The target was a Rap1a immunity protein domain-containing protein from Acetobacteraceae.

Target sequence: MRPRTWGAIVAGLWGASTGAGWTAVTEDQFHLRNLGDLVALCSATQSDPLYTAASNFCHGFAVGVVQTMQQEEAARKSRPLFCLPTPMPSRNEAVASFVSWAQANPGQMSQPAPDGLAAYLSQQYPCAGKR

Starting nanobody, numbered sequentially along its chain: QVQLQESGGGLVQAGGSLRLSCAASGSIARALFAGWYRQAPGKEREFVAAIFYGGGTNYADSVKGRFTISRDNAKNTVYLQMNSLKPEDTAVYYCAVLRRSGGLSLYWGQGTQVTVSS

Predicted structure:
């Protein structure tokens, strides 16, 4: 029998990676075409070659949306859409909560990423005491 | 601007049922979410249930399996079916809708009282 060749290893690895029900991060997802792209970036695993980029992008995007919404609310003197708790949950807890919420409703994945994040923040972190 | 009006509250015995309605003065078809919150005397307002764009729902743990949120976009109305009611469910129930109309706005109703006697 000839020694094992690269051909058999490639076939084994290829077969293991197809149709497995999970998806690596892709470069196109950084365009944030919709909420589904944001969820994919936020759920990247440490084994993904793009993990550091995806994780930092996820967190930075969320910070940018929060700050922009708060600036718009202040400029319009409108009521806040959400009230962040004190103390804040950890970064990992907040991301996991967001990802779990988003994945429970596949029908929302086509809407704009900022709108999906705003819906999450508003229902997850309601403001106390006022109507 | 959207105005919300809750109805269907009242007095009911434990184990009973109520159906709350929230009529909106404008379209809710494209709402990012519509939901129900409640506030008992001396307590902070708490989340009860939400229905999101795309039809997904979320429930507080205390009401899962007993409460069902739904909406009728043609009637611009959000519903909360409350079954197996407990005295702990006694509160003022508020409807809320998050909608984009130029910017994002969160609209609140005036509230409807639900009282569950033991």
């Amino acid at each position: 029998m000839r020694p094992r060749t690269w051909g058999a290893i490639v076939a084994g690895l290829w077969g293991a990676s197809t149709g497995a029900g999970w998806t690596a991060v892709t470069e196109d997802q950084f365009h944030l075409r919709n909420l589904g792209d944001l969820v994919a970036l936020c759920s990247a695993t440490q084994s993904d070659p793009l993990y550091t980029a995806a994780s930092n992008f996820c967190h930075g995007f969320a910070v940018g949306v929060v700050q922009t919404m708060q600036q718009e609310e202040a400029a319009r003197k409108s009521r806040p859409l959400f009230c962040l708790p004190t103390p804040m949950p950890s970064r990992n807890e907040a991301v996991a909560s967001f990802v779990s919420w988003a994945q429970a409703n596949p029908g929302q994945m086509s809407q704009p990423a900022p709108d999906g994040l705003a819906a999450y923040l508003s229902q997850q972190y309601p403001c106390a005491g006022k109507r | 601007q959207v105005q919300l009006q809750e109805s269907g509250g009242g007095l009911v015995q434990a184990g009973g049922s109520l159906r709350l309605s929230c009529a909106a003065s404008g379209s809710i078809a494209r709402a990012l979410f519509a939901g129900w919150y409640r506030q008992a005397p001396g307590k902070e307002r708490e989340f009860v249930a939400a229905i999101f764009y795309g039809g997904g729902t979320n429930y507080a743990d205390s009401v899962k399996g007993r409460f069902t949120i739904s909406r009728d976009n043609a009637k611009n109305t959000v519903y909360l079916q409350m079954n197996s009611l407990k005295p702990e469910d006694t509160a003022v129930y508020y409807c809320a809708v998050l909608r984009r109309s130029g910017g994002l706005s969160l609209y609140w109703g005036q509230g409807t009282q639900v009282t569950v006697s033991s």

All structures and binding outcomes described here were predicted by computer, and none was measured.

When F33Y and L98I were introduced together, the prediction was much looser binding than for the starting design, which remained the reference. Binder F33 in CDR1 had rested on target A119, S122 and Q123, and L98 in CDR3 on target L81 and A119. The variant could not be placed reliably on the target. An added hydroxyl or a relocated branch may have fitted poorly around A119, but neither substitution was tested alone.

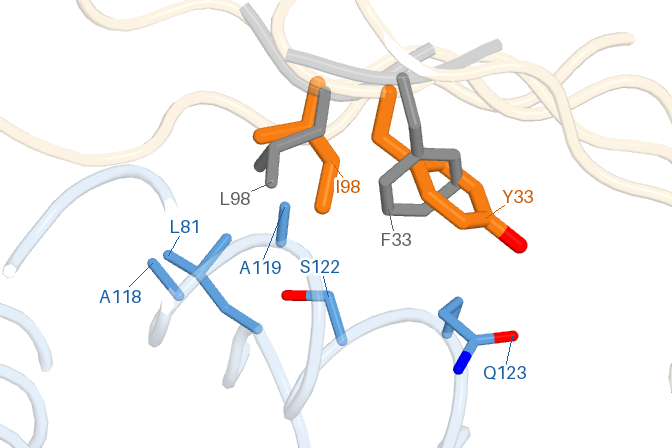
F33Y and L98I overlaid on the earlier pose, with old side chains in gray, new ones in orange, and target L81, A118, A119, S122 and Q123 in blue. Only one of the repeated predictions is pictured each time, with dashes for its possible hydrogen bonds; some don't hold up in repeat predictions, and the text doesn't count them.

With G56T introduced in CDR2, predicted affinity fell. The glycine backbone had hydrogen-bonded to target N105, whereas threonine bonded to target Q108. In the framework, binder R45 lost its bonds to the backbone of target C127 and K130, and binder W108 left target R131. The new contacts apparently did not repay the rearrangement, and the substitution was dropped.

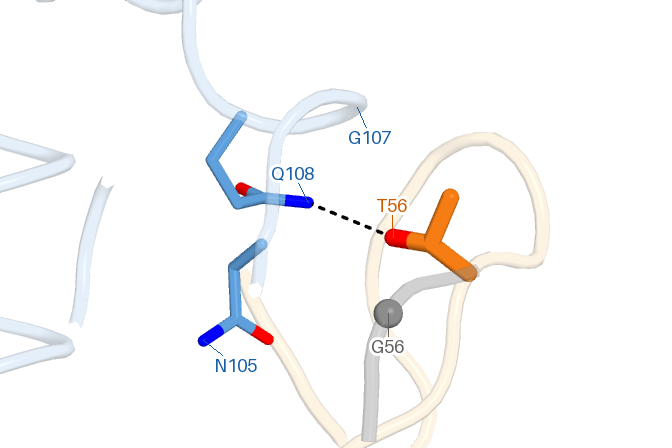
G56T beside target N105, G107 and Q108.

For the L104Y variant, modelled affinity rose relative to the reference. Leucine at this CDR3 position had leaned on target L81. Tyrosine instead lay against target M69, P114, D115 and A118, hydrogen-bonding to the D115 side chain and to the backbone of P114 and D115. The larger ring probably filled a site that leucine had left open. Binder R45 lost the same two bonds as in the previous variant, suggesting that they were dispensable. This design became the reference.

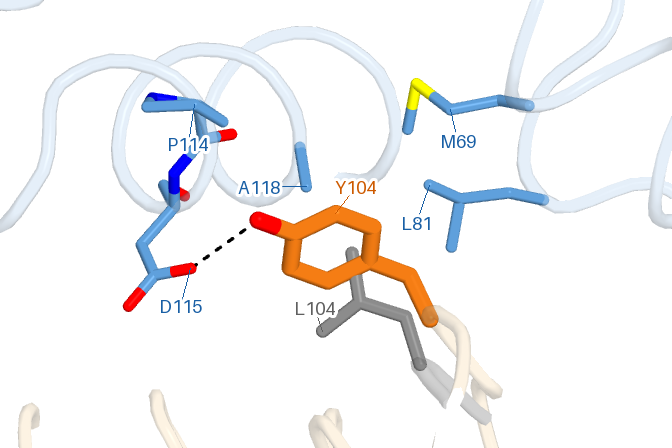
L104Y among target M69, L81, P114, D115 and A118.

When Y104F was introduced, predicted binding stayed about the same. Phenylalanine gave up the hydrogen bonds but kept the packing against target M69, P114, D115 and A118, and added L81. The benefit at this position therefore seemed to come mainly from the aromatic ring. The reference kept its tyrosine.

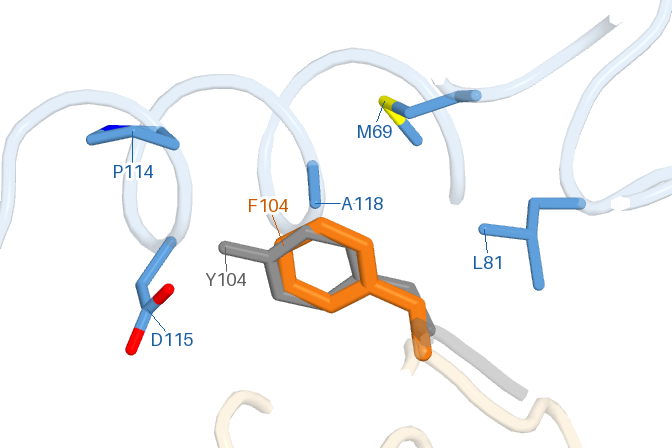
Y104F with target M69, L81, P114, D115 and A118.

With G102Y introduced in CDR3, computed affinity held steady. Glycine had only grazed target E72 and R76, and tyrosine did no more despite its size. The ring appeared to find no useful surface there, and glycine was retained.

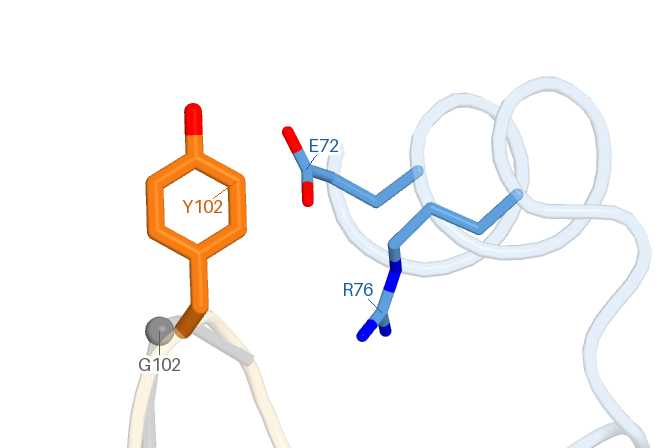
G102Y near target E72 and R76.

For the variant combining G56S and S101L, predicted affinity rose. In the reference, binder G56 had no lasting contact, while serine offered a hydrogen bond to target Q108. CDR3 position 101 made no consistent contact as either serine or leucine, and binder R45 gained packing against target G129. The serine bond was a plausible contributor, but threonine had bonded to the same residue in an earlier background and fared worse, and no variant separated serine from leucine. Both substitutions entered the reference.

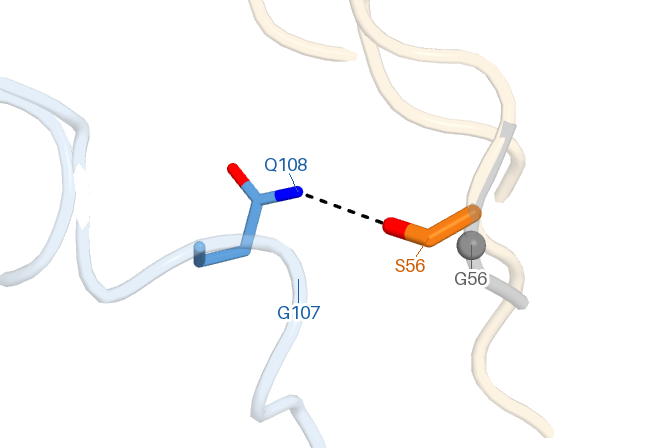
G56S beside target G107 and Q108.

When R100K was introduced in CDR3, the model predicted looser binding. Lysine, like arginine, lay against target D115 and formed a salt bridge with it, so charge alone did not explain the result. Elsewhere some contacts formed, but the hydrogen bonds from binder Y37 to the target S122 backbone and from binder S56 to target Q108 disappeared. Arginine's longer reach and broad, flat tip may have suited the overall fit better, and it was kept.

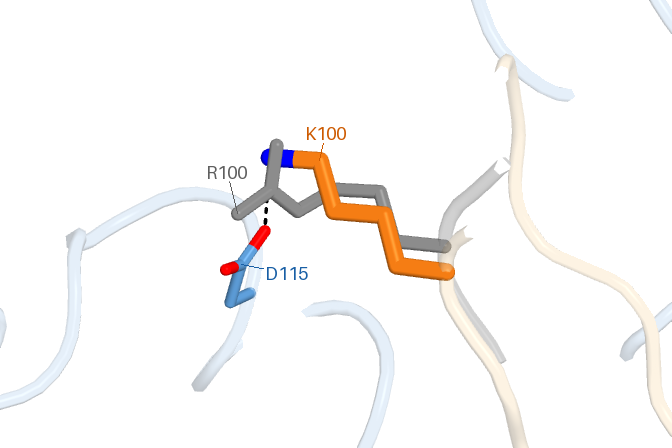
R100K next to target D115.

With A50V introduced in CDR2, expected affinity fell. Both side chains only brushed target Q123, but binder Y37 and F47 lost their packing against that glutamine. The extra methyl groups may have disturbed these framework aromatics, at a cost that new bonds from binder N58 to target A104 and N105 did not offset. Alanine stayed.

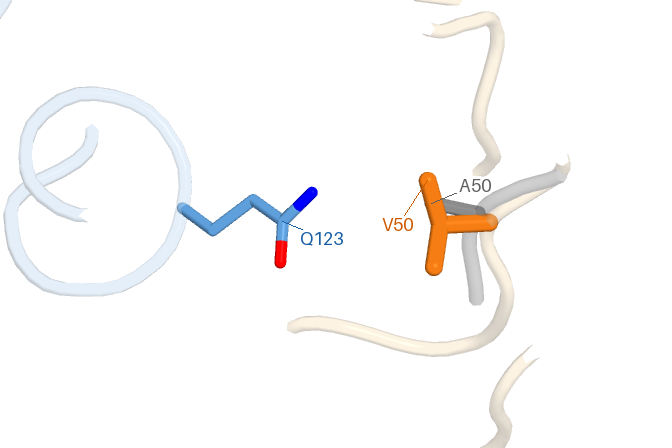
A50V near target Q123.

For the F33H variant, predicted affinity dropped below that of the reference. Phenylalanine had covered target A119 and Q123. Histidine kept the A119 contact and hydrogen-bonded to target S122, but no longer lay against Q123. This stretch of helix seemed to favor a nonpolar ring over an added polar bond, a reading compatible with the earlier variant containing F33Y. Phenylalanine was retained.

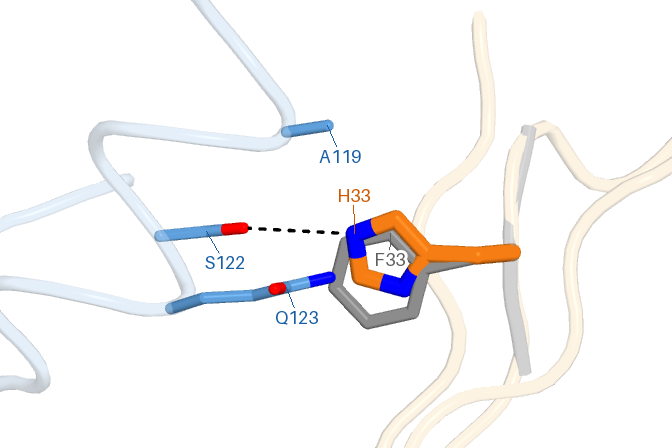
F33H against target A119, S122 and Q123.

When R100M was introduced, computed binding was far looser, and no dependable pose emerged. Methionine is long and flexible but neutral, so it could not reproduce arginine's salt bridge with target D115. Taken with the milder loss for lysine, this suggested that the position needed positive charge and preferred it in arginine's shape. The reference was unchanged.

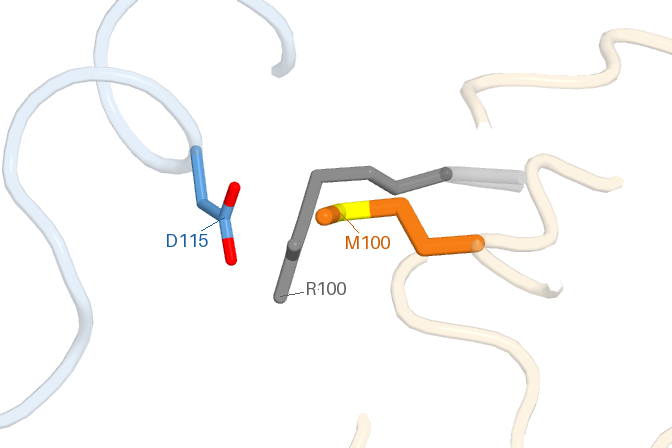
R100M overlaid on the earlier pose beside target D115.

With S56Y and G103K introduced together, predicted affinity fell sharply. Binder position 56 traded its bond to target Q108 for packing along target N105, P106 and G107 and a bond to the G107 backbone, while binder F52 lost contact with target N105 and Q108. In CDR3, G103 had only skimmed target E72 and R76, but lysine pressed against R76, bringing two positive charges together. Repulsion there, crowding in CDR2, or both could have been responsible. Neither substitution was carried forward.

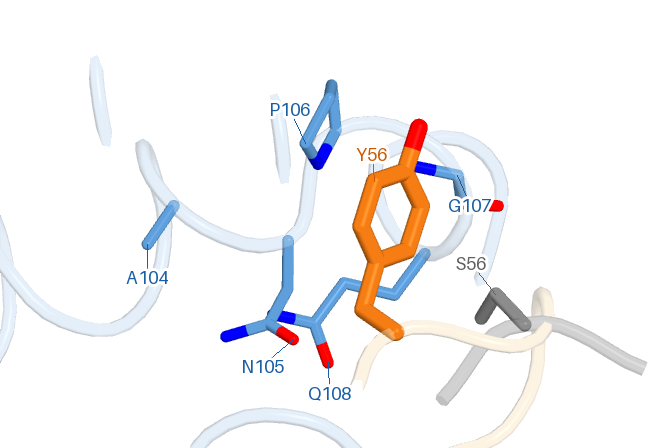
S56Y alongside target A104, N105, P106, G107 and Q108.

For the L106F variant, modelled affinity was far below that of the reference. This CDR3 leucine had made only marginal contact with target L81 and S122, and phenylalanine packed against both. However, binder Y37 lost its packing with target Q123, as did binder F52 with target N105. The ring may have unsettled the surrounding interface, although the contacts did not account well for so large a loss. The substitution was discarded.

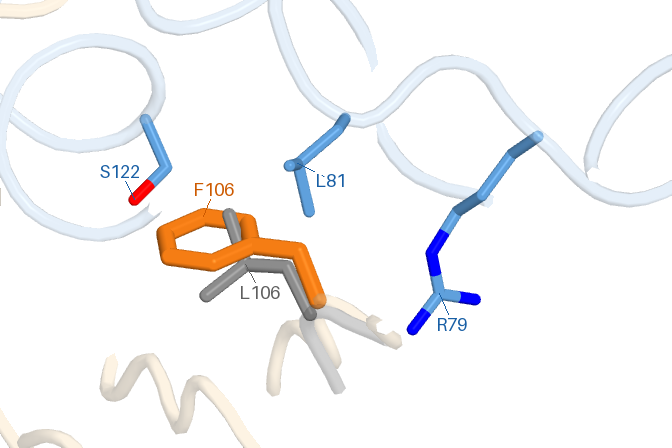
L106F near target R79, L81 and S122.

When L106V was introduced instead, the prediction was again much looser binding. Valine settled against target L81, but the nanobody shifted on the target. Binder F33 and Y37 both came away from target Q123, and Y37 lost its bond to the target S122 backbone. Since a larger and a smaller side chain both fared badly, leucine may have acted as a spacer or supported the shape of CDR3. It remained in place.

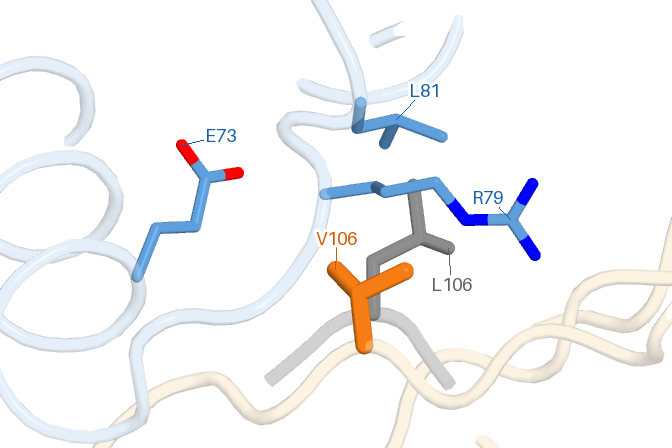
L106V near target E73, R79 and L81, with the old binder overlaid on the new pose.

With N58L introduced in CDR2, expected affinity fell steeply. Asparagine had rested against target N105 and hydrogen-bonded to target Q123. Leucine packed against target W101, N105 and Q108, but its side chain could not make that bond. The pose moved, and binder F33 and Y37 again lost their hold on target Q123. The amide had probably helped to position the binder in a way that nonpolar packing could not, and asparagine was kept.

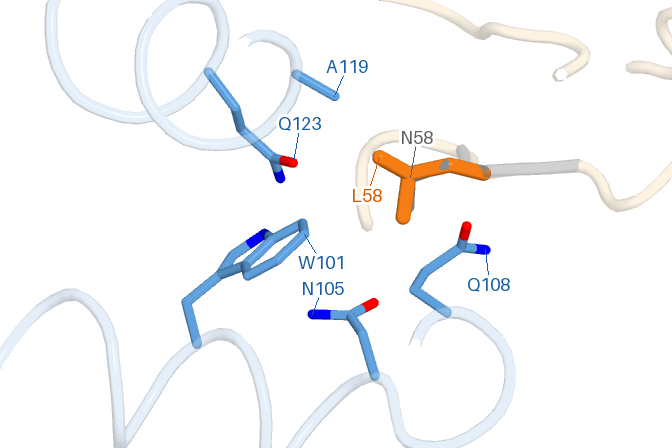
N58L with target W101, N105, Q108, A119 and Q123, the old binder being overlaid on the new pose.

For the Y53R variant, predicted affinity rose relative to the reference. This CDR2 tyrosine had touched the target in the starting design but had no persistent contact in the reference. Arginine hydrogen-bonded to target Q111 and formed a salt bridge with target D115, while binder F52 lost its packing against target N105. A long, positive side chain apparently put an idle position to use by reaching the aspartate. The variant became the reference.

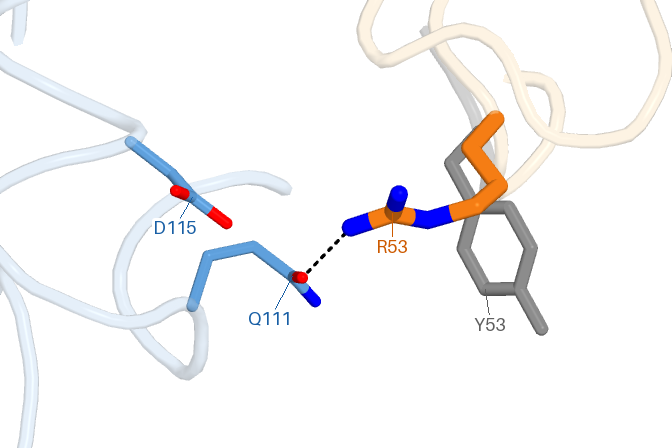
Y53R beside target Q111 and D115.

When Y104F was introduced into this new background, computed binding held steady. The ring still sat against target M69, P114, D115 and A118. It lost the hydrogen bonds to D115, but added packing with target L81, and its backbone bonded to target R76. As before, the hydroxyl seemed optional, and tyrosine was retained.

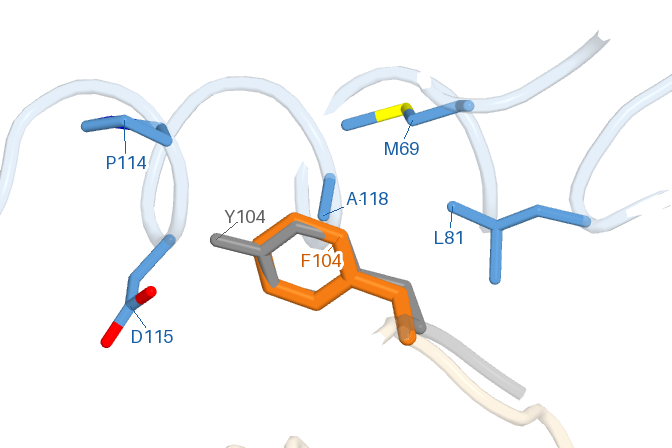
Y104F among target M69, L81, P114, D115 and A118.

The best design overall carried Y53R, G56S, S101L and L104Y. It was predicted to bind far better than the starting nanobody, and its interface was modelled with confidence.

Final sequence: QVQLQESGGGLVQAGGSLRLSCAASGSIARALFAGWYRQAPGKEREFVAAIFRGGSTNYADSVKGRFTISRDNAKNTVYLQMNSLKPEDTAVYYCAVLRRLGGYSLYWGQGTQVTVSS

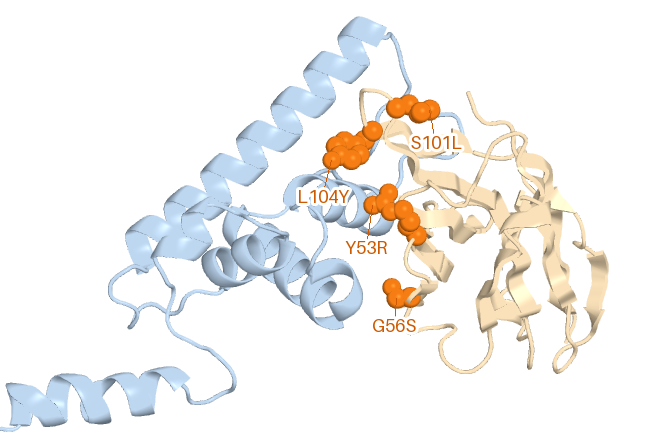
The whole final complex, with the target in pale blue, the binder in pale orange and the side chains changed from the start as orange spheres.

Overall, the predictions favored a binder that engaged the helical surface from target P114 to Q123. At one end, they called for an aromatic ring at binder position 104, either tyrosine or phenylalanine, against target M69, P114, D115 and A118. They also favored arginine at binder positions 53 and 100. R53 held the salt bridge to target D115 in the final model, while R100 had made one in earlier references, where neither lysine nor methionine could replace it.

Toward the other end, the preferred arrangement surrounded target Q123 with binder F33, Y37 and F47 and a hydrogen bond from binder N58, with a small alanine at binder position 50. Binder L32, F52 and L98 supplied further packing, though none was varied alone. Serine at binder position 56 bonded to target Q108, with a benefit seen only alongside S101L.

The predictions argued against removing the charge at binder position 100, making the ring at 33 more polar, replacing the amide at 58 with a hydrophobic group, enlarging 50 or resizing L106. Bulk at 56 combined with a positive charge beside target R76 was also disfavored. New local contacts tended not to help when the packing around target Q123 was lost in exchange.